A methionine lies among leucines and an isoleucine on one helix of the target, a nucleotidyltransferase domain-containing protein. Charged residues flank this hydrophobic stretch, and a short strand runs nearby.

Target sequence: MAEKIKRLIFRNPERWAHIREIARNAKVSHEAARKHLMILKKNGIVQEKREGNMIQYRANIGNEKYRIEKMLSNLRAIMESGIAEFLHEFYSPKAIVLFGSYARGEDLSESDIDVGIVTSSKKRPDLRKFEMALSKKIELSLFTRKEVSDEFFTNIINGIVLKGALKNE

Starting binder sequence: DEEDEELIESLEEQFKEILKEGASSGDIDEAIDKILDALIKFASDPELFRKLLRIVVQMIVEILEEELEKKKKKKKKKK

The methionine is the target's Met71, and the binder, a helical miniprotein, faces the site with its second and third helices. All structures and changes in binding here come from computer modelling, with no laboratory measurement. Each step mutates the current lead and is compared with it.

## Step 1: Beside the strand

Binder Arg54 hydrogen-bonds to the backbone of target Ile157, while binder Gln58 grazes target Ile160 and Val161. What do p.Arg54Met and p.Gln58Val do?

Prediction: The variant ranks far worse and is dropped. Met54 only brushes target Gly159, and Val58 has no lasting contact. Methionine cannot replace arginine's hydrogen bond, which may explain much of the loss.

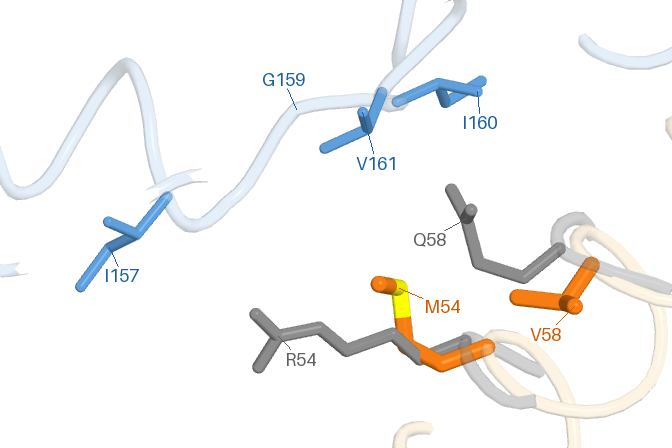
Mutations p.Arg54Met and p.Gln58Val near target Ile157, Gly159, Ile160 and Val161, with old side chains gray, new ones orange and target residues blue. These views use one predicted model apiece and draw its polar contacts as dashes; a bond that most other predictions lack is treated as absent in the text.

## Step 2: Longer side chains

Binder Asp33 has no steady partner, and binder Val57 rests on target Met71 and Ile160. How do p.Asp33Glu and p.Val57Gln fare?

Prediction: The pair ranks better and becomes the current lead. Glu33 forms a salt bridge with target Lys6, though it also nears the like-charged target Glu69. Gln57 keeps both of valine's partners. Extra reach could help at either position.

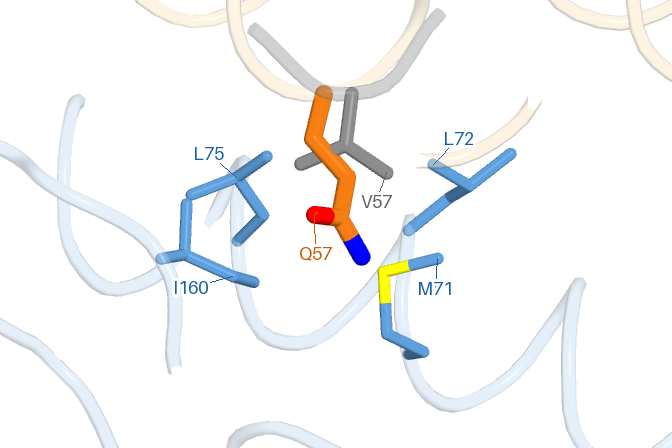
Mutation p.Val57Gln with target Met71, Leu72, Leu75 and Ile160.

## Step 3: Mid-helix substitutions

Binder Gln57 lies against target Met71 and Ile160, and binder Ile60 against target Leu72 and Leu75. What follows from p.Gln57Asp and p.Ile60Val?

Prediction: A large predicted loss leaves the lead unchanged. The variant cannot be placed on the target with confidence, so its contacts are unknown. Burying a charge against hydrophobic residues is probably costly, and the shorter valine may loosen the packing.

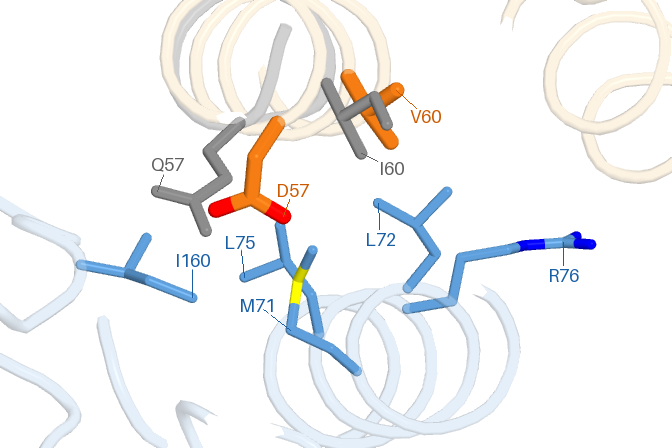
Mutations p.Gln57Asp and p.Ile60Val, overlaid on the earlier pose, with target Met71, Leu72, Leu75, Arg76 and Ile160.

## Step 4: Two acidic residues

Binder Asp37 forms a salt bridge with target Lys65, while binder Glu69 sits near another acid, target Glu85. What happens with p.Asp37Phe and p.Glu69Ile?

Prediction: This is expected to be a weaker binder and is set aside. Neither new residue holds a contact. Losing the salt bridge seems to outweigh any relief from repulsion.

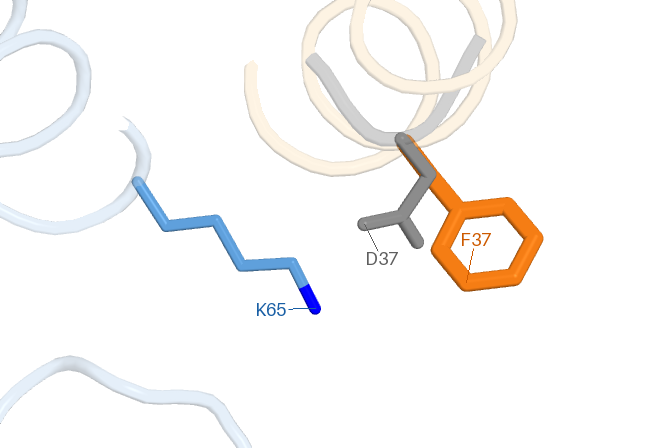
Mutation p.Asp37Phe beside target Lys65.

## Step 5: Three shorter residues

Binder Ile32 touches target Leu72, binder Glu33 pairs with target Lys6, and binder Gln58 skims target Val161. What is the effect of p.Ile32Ala, p.Glu33Asp and p.Gln58Ala?

Prediction: The trio ranks far worse and is discarded. Asp33 keeps the salt bridge, but Ala32 scarcely reaches Leu72 and Ala58 has no steady contact. Poorer cover of that leucine is a plausible cause, though no mutation is tested alone.

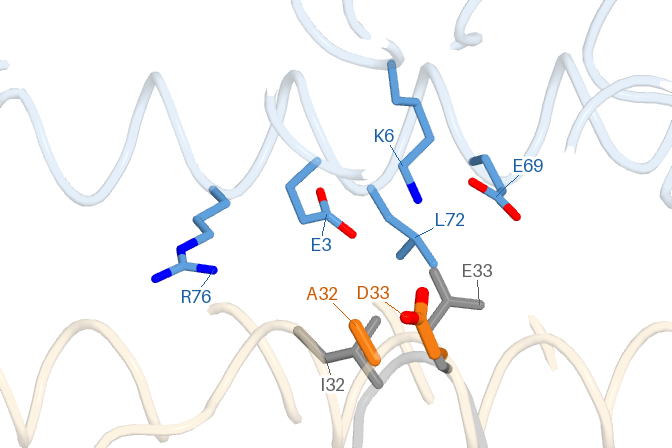
Mutations p.Glu33Asp and p.Ile32Ala with target Glu3, Lys6, Glu69, Leu72 and Arg76.

## Step 6: Tyrosines and a glutamine

In the binder, loop residue Ala43 has no stable contact, Phe49 meets target Ile68, and Ile60 meets target Leu72 and Leu75. How do p.Ala43Gln, p.Phe49Tyr and p.Ile60Tyr compare?

Prediction: Together they give a predicted gain and form the new lead. Gln43 and Tyr49 both settle against target Glu64, with Tyr49 hydrogen-bonding to it. Tyr60 lies on Leu72 and hydrogen-bonds to target Arg76, whose salt bridge switches from binder Asp29 to binder Glu67. Tyrosine may suit the borders of this patch because its ring packs while its hydroxyl engages charged neighbours.

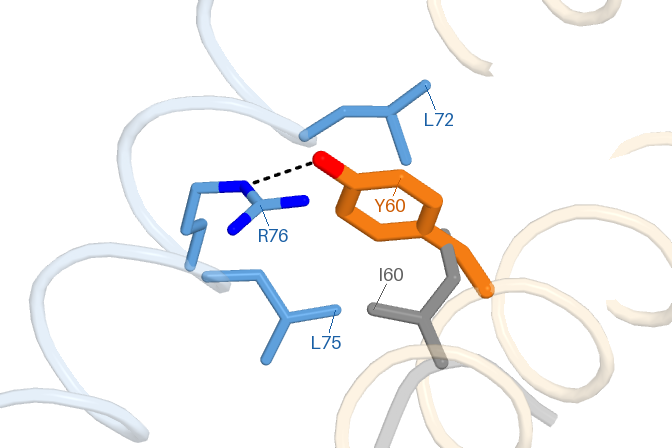
Mutation p.Ile60Tyr with target Leu72, Leu75 and Arg76.

## Step 7: Helix two and its loop

Binder Leu36 contacts target Ile68 and Glu69, while binder Ser44, in the loop, has no regular partner. What comes of p.Leu36Ala and p.Ser44Gly?

Prediction: The design ranks better and takes over as the current lead. Ala36 keeps both contacts, and Gly44 makes none. Binder Ile28, Asp29 and Ile32 gain packing against target Arg76, Glu3 and Glu69 respectively, while binder Glu33 loses some contacts. Alanine may let the helix sit closer, although a more flexible loop could also contribute.

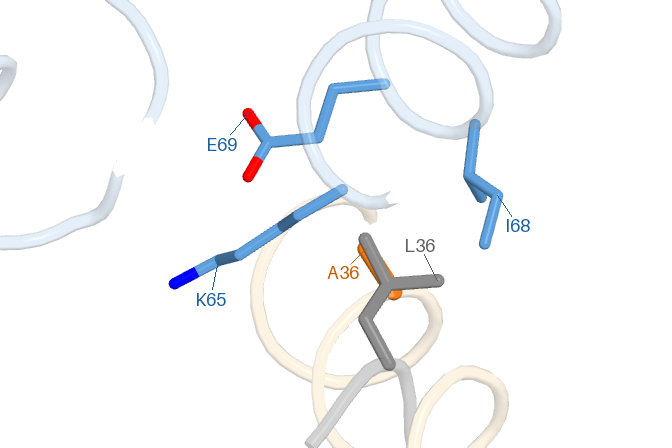
Mutation p.Leu36Ala with target Lys65, Ile68 and Glu69.

## Step 8: Two rings and a threonine

Binder Asp29 touches target Glu3, binder Ala36 touches target Ile68 and Glu69, and binder Leu53 touches target Met71. Where do p.Asp29Thr, p.Ala36Phe and p.Leu53His leave the design?

Prediction: It ranks worse, so the lead stays. Thr29 grazes target Arg76, Phe36 spreads over target Ile68, Met71 and Leu72, and His53 trades Met71 for Ile68. Binder Ile28 and Ile32 lose the packing they had just gained, suggesting that the bulky phenylalanine displaces their helix.

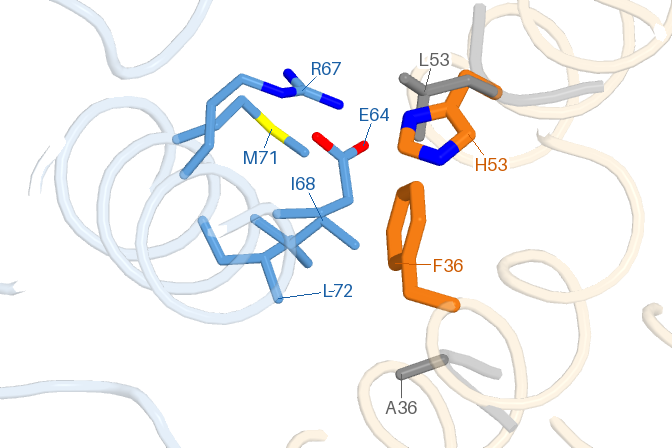
Mutations p.Ala36Phe and p.Leu53His, with the old binder overlaid on the new pose, near target Glu64, Arg67, Ile68, Met71 and Leu72.

## Step 9: Toward the tail

Binder Leu68 lightly touches target Met79 and Glu80, and binder Lys78 has no steady contact. Do p.Leu68Ile and p.Lys78Ile matter?

Prediction: The ranking is about level, and neither is kept. The new isoleucines match the old contacts, probably because both positions are peripheral.

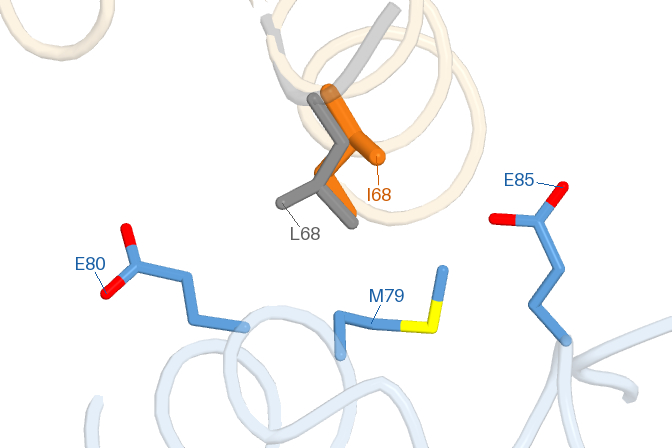
Mutation p.Leu68Ile with target Met79, Glu80 and Glu85.

## Step 10: Early in helix two

Binder Ile28 leans on target Arg76, and binder Asp29 sits against the like-charged target Glu3. What do p.Ile28Met and p.Asp29Ala bring?

Prediction: No real change is expected, and the lead holds. Met28 and Ala29 keep the same partners. Removing the acid brings no evident benefit, so its repulsion may be mild.

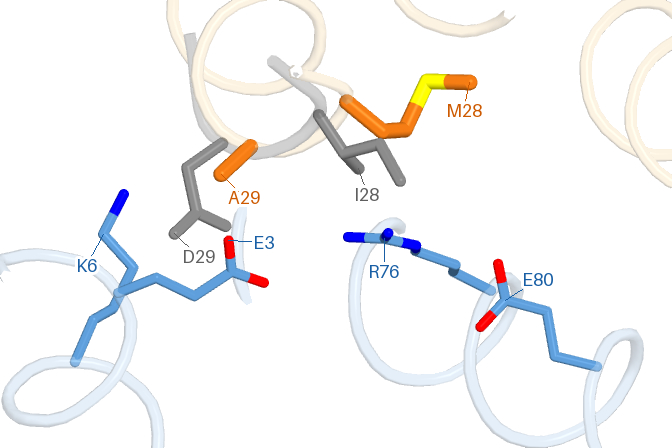
Mutations p.Asp29Ala and p.Ile28Met with target Glu3, Lys6, Arg76 and Glu80.

## Step 11: Swapping isomers

In the binder, Ile40 rests on target Glu64 and Lys65, Leu68 brushes target Met79 and Glu80, and Lys79 has no fixed partner. How do p.Ile40Leu, p.Leu68Ile and p.Lys79Asn rank?

Prediction: They roughly tie with the lead and are left behind. Leu40 adds a contact with target Ile68 as binder Tyr49 loses its own, perhaps an even exchange. Contacts at the other two positions are unchanged.

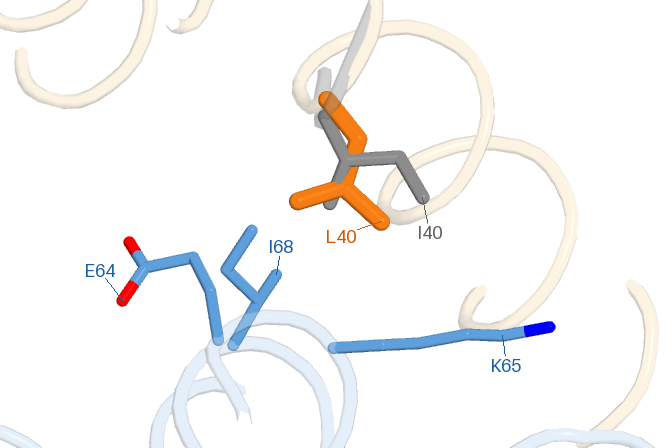
Mutation p.Ile40Leu with target Glu64, Lys65 and Ile68.

## Step 12: Polar substitutions

Binder Glu33 now hydrogen-bonds to target Asn43, and binder Gln58 just reaches target Val161. What results from p.Glu33Ser and p.Gln58Arg?

Prediction: Predicted binding is much the same, so the lead remains. Ser33 hydrogen-bonds to target Lys65 and Glu69 instead, while Arg58 finds no lasting partner. Position 33 appears able to use several polar neighbours.

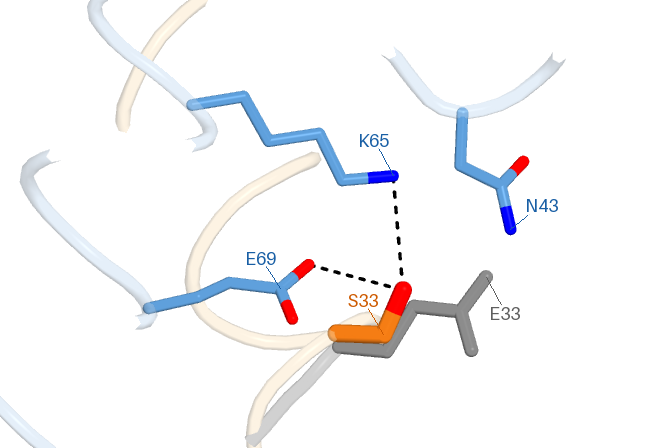
Mutation p.Glu33Ser with target Asn43, Lys65 and Glu69.

## Step 13: One mutation per helix

Binder Asp29 adjoins target Glu3, whereas binder Leu19 and Lys73 make no steady target contact. What changes with p.Leu19Phe, p.Asp29Ala and p.Lys73Arg?

Prediction: The ranking hardly moves, and none is adopted. Ala29 still touches Glu3, and Phe19 and Arg73 have no partners. Again, the charge at position 29 seems unimportant.

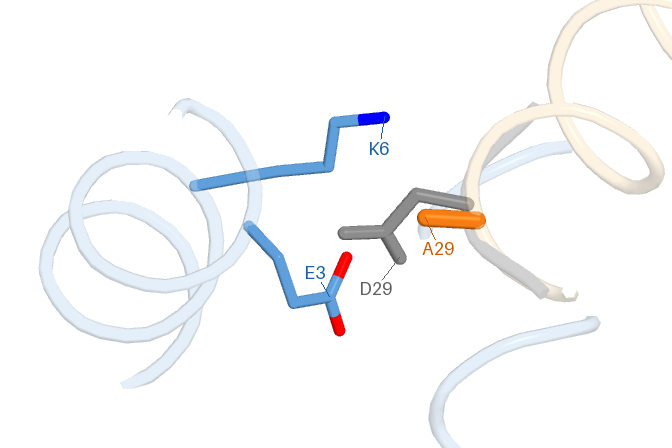
Mutation p.Asp29Ala with target Glu3 and Lys6.

## Step 14: From hydrophobic to polar

Binder Ile40 lies across target Glu64 and Lys65, and binder Leu53 covers target Met71. How does the design respond to p.Ile40Gln and p.Leu53Ser?

Prediction: A weaker binder is expected, and the lead is retained. Gln40 keeps only Lys65, and Ser53 loses hold of the target. Reduced hydrophobic packing is the likely cost. Both variants that take position 53 off Met71 rank worse, though each carries other mutations.

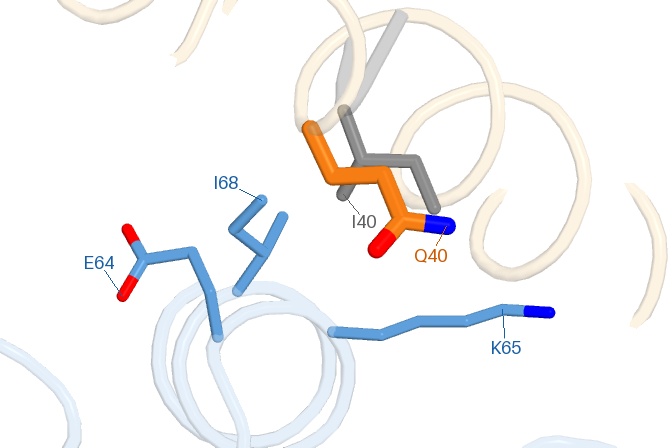
Mutation p.Ile40Gln with target Glu64, Lys65 and Ile68.

## Step 15: Across both contact helices

In the binder, Ile32 meets target Glu69 and Leu72, Glu33 bonds to target Asn43, and Val61 nestles among target Leu75, Met79 and Leu162. What about p.Ile32Met, p.Glu33Gln and p.Val61Ala?

Prediction: The combination is a predicted loss and goes no further. Gln33 preserves the hydrogen bond, but Met32 keeps only Leu72 and Ala61 only Met79. Alanine probably underfills this hydrophobic hollow, and looser packing along helix two may add to the cost.

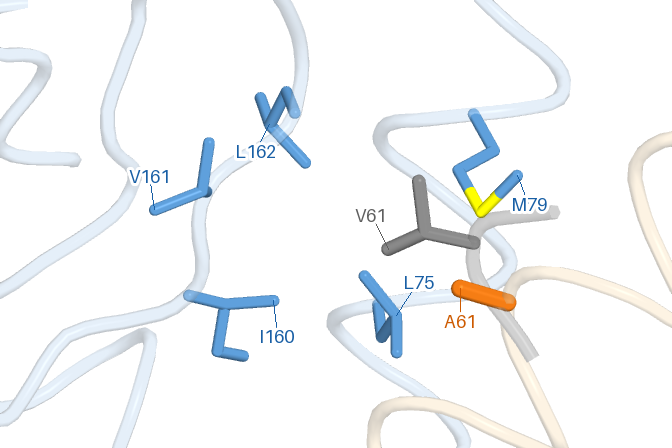
Mutation p.Val61Ala with target Leu75, Met79, Ile160, Val161 and Leu162.

## Step 16: A charge reversal

Binder Ile40 contacts target Glu64 and Lys65. Binder Glu65 touches target Met79 and forms a salt bridge with target Lys163. What do p.Ile40Val and p.Glu65Lys do?

Prediction: The variant ranks about even, leaving the lead in place. Val40 keeps both partners. The binder's new Lys65 stays on Met79 and hydrogen-bonds to the backbone of target Leu162, possibly offsetting the lost salt bridge.

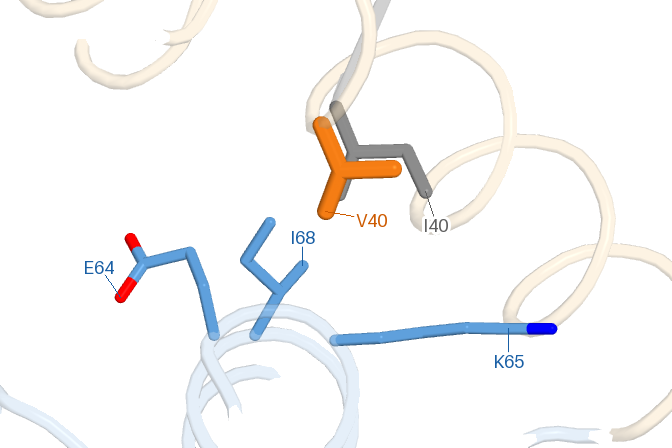
Mutation p.Ile40Val with target Glu64, Lys65 and Ile68.

## Step 17: One ring out, another in

Binder Tyr49 hydrogen-bonds to target Glu64 and lies against it and target Ile68. Binder Val61 touches target Leu75, Met79 and Leu162. How do p.Tyr49Asn and p.Val61Trp fare?

Prediction: The pair ranks worse and is not kept. Asn49 retains the hydrogen bond but loses the packing. Trp61 leaves Leu75, spans target Ile78, Met79, Ala84 and Leu162, and bonds to the Leu162 backbone. Either the missing tyrosine ring or a poor fit for tryptophan could outweigh these added contacts.

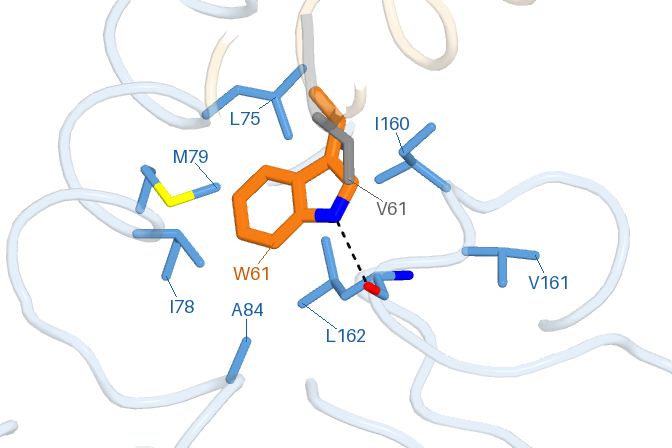
Mutation p.Val61Trp with target Leu75, Ile78, Met79, Ala84, Ile160, Val161 and Leu162.

## What the target wants

The best design is the lead from step 7, carrying p.Asp33Glu, p.Leu36Ala, p.Ala43Gln, p.Ser44Gly, p.Phe49Tyr, p.Val57Gln and p.Ile60Tyr. It ranks far better than the start, and its interface is predicted with confidence.

Final binder sequence: DEEDEELIESLEEQFKEILKEGASSGDIDEAIEKIADALIKFQGDPELYRKLLRIVQQMYVEILEEELEKKKKKKKKKK

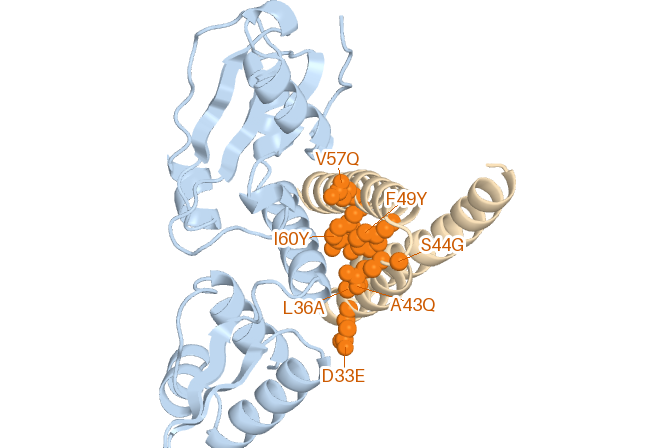
The final complex, with the target pale blue, the binder pale orange and side chains that differ from the start as orange spheres.

The predictions favor close cover of the target's hydrophobic stretch, although grouped mutations leave individual contributions uncertain. On the binder, that means isoleucine at 32 over target Leu72, leucine at 53 and an uncharged residue at 57 over target Met71, and valine at 61 between target Leu75, Met79 and Leu162. A small residue suits position 36, and isoleucine, leucine or valine suits 40.

Around that core, they favor binder tyrosines at 49 and 60 beside target Glu64 and Arg76, an acid at binder 37 for target Lys65, and arginine at binder 54 for the backbone of target Ile157 and Gly159. Binder positions 28, 29, 33, 65 and 68 appear more tolerant.

The changes to avoid, on these predictions, are a negative charge at binder 57, a bulky ring at 36, a polar residue at 53, alanine at 32 or 61, and hydrophobic replacements for the charged residues at 37 and 54.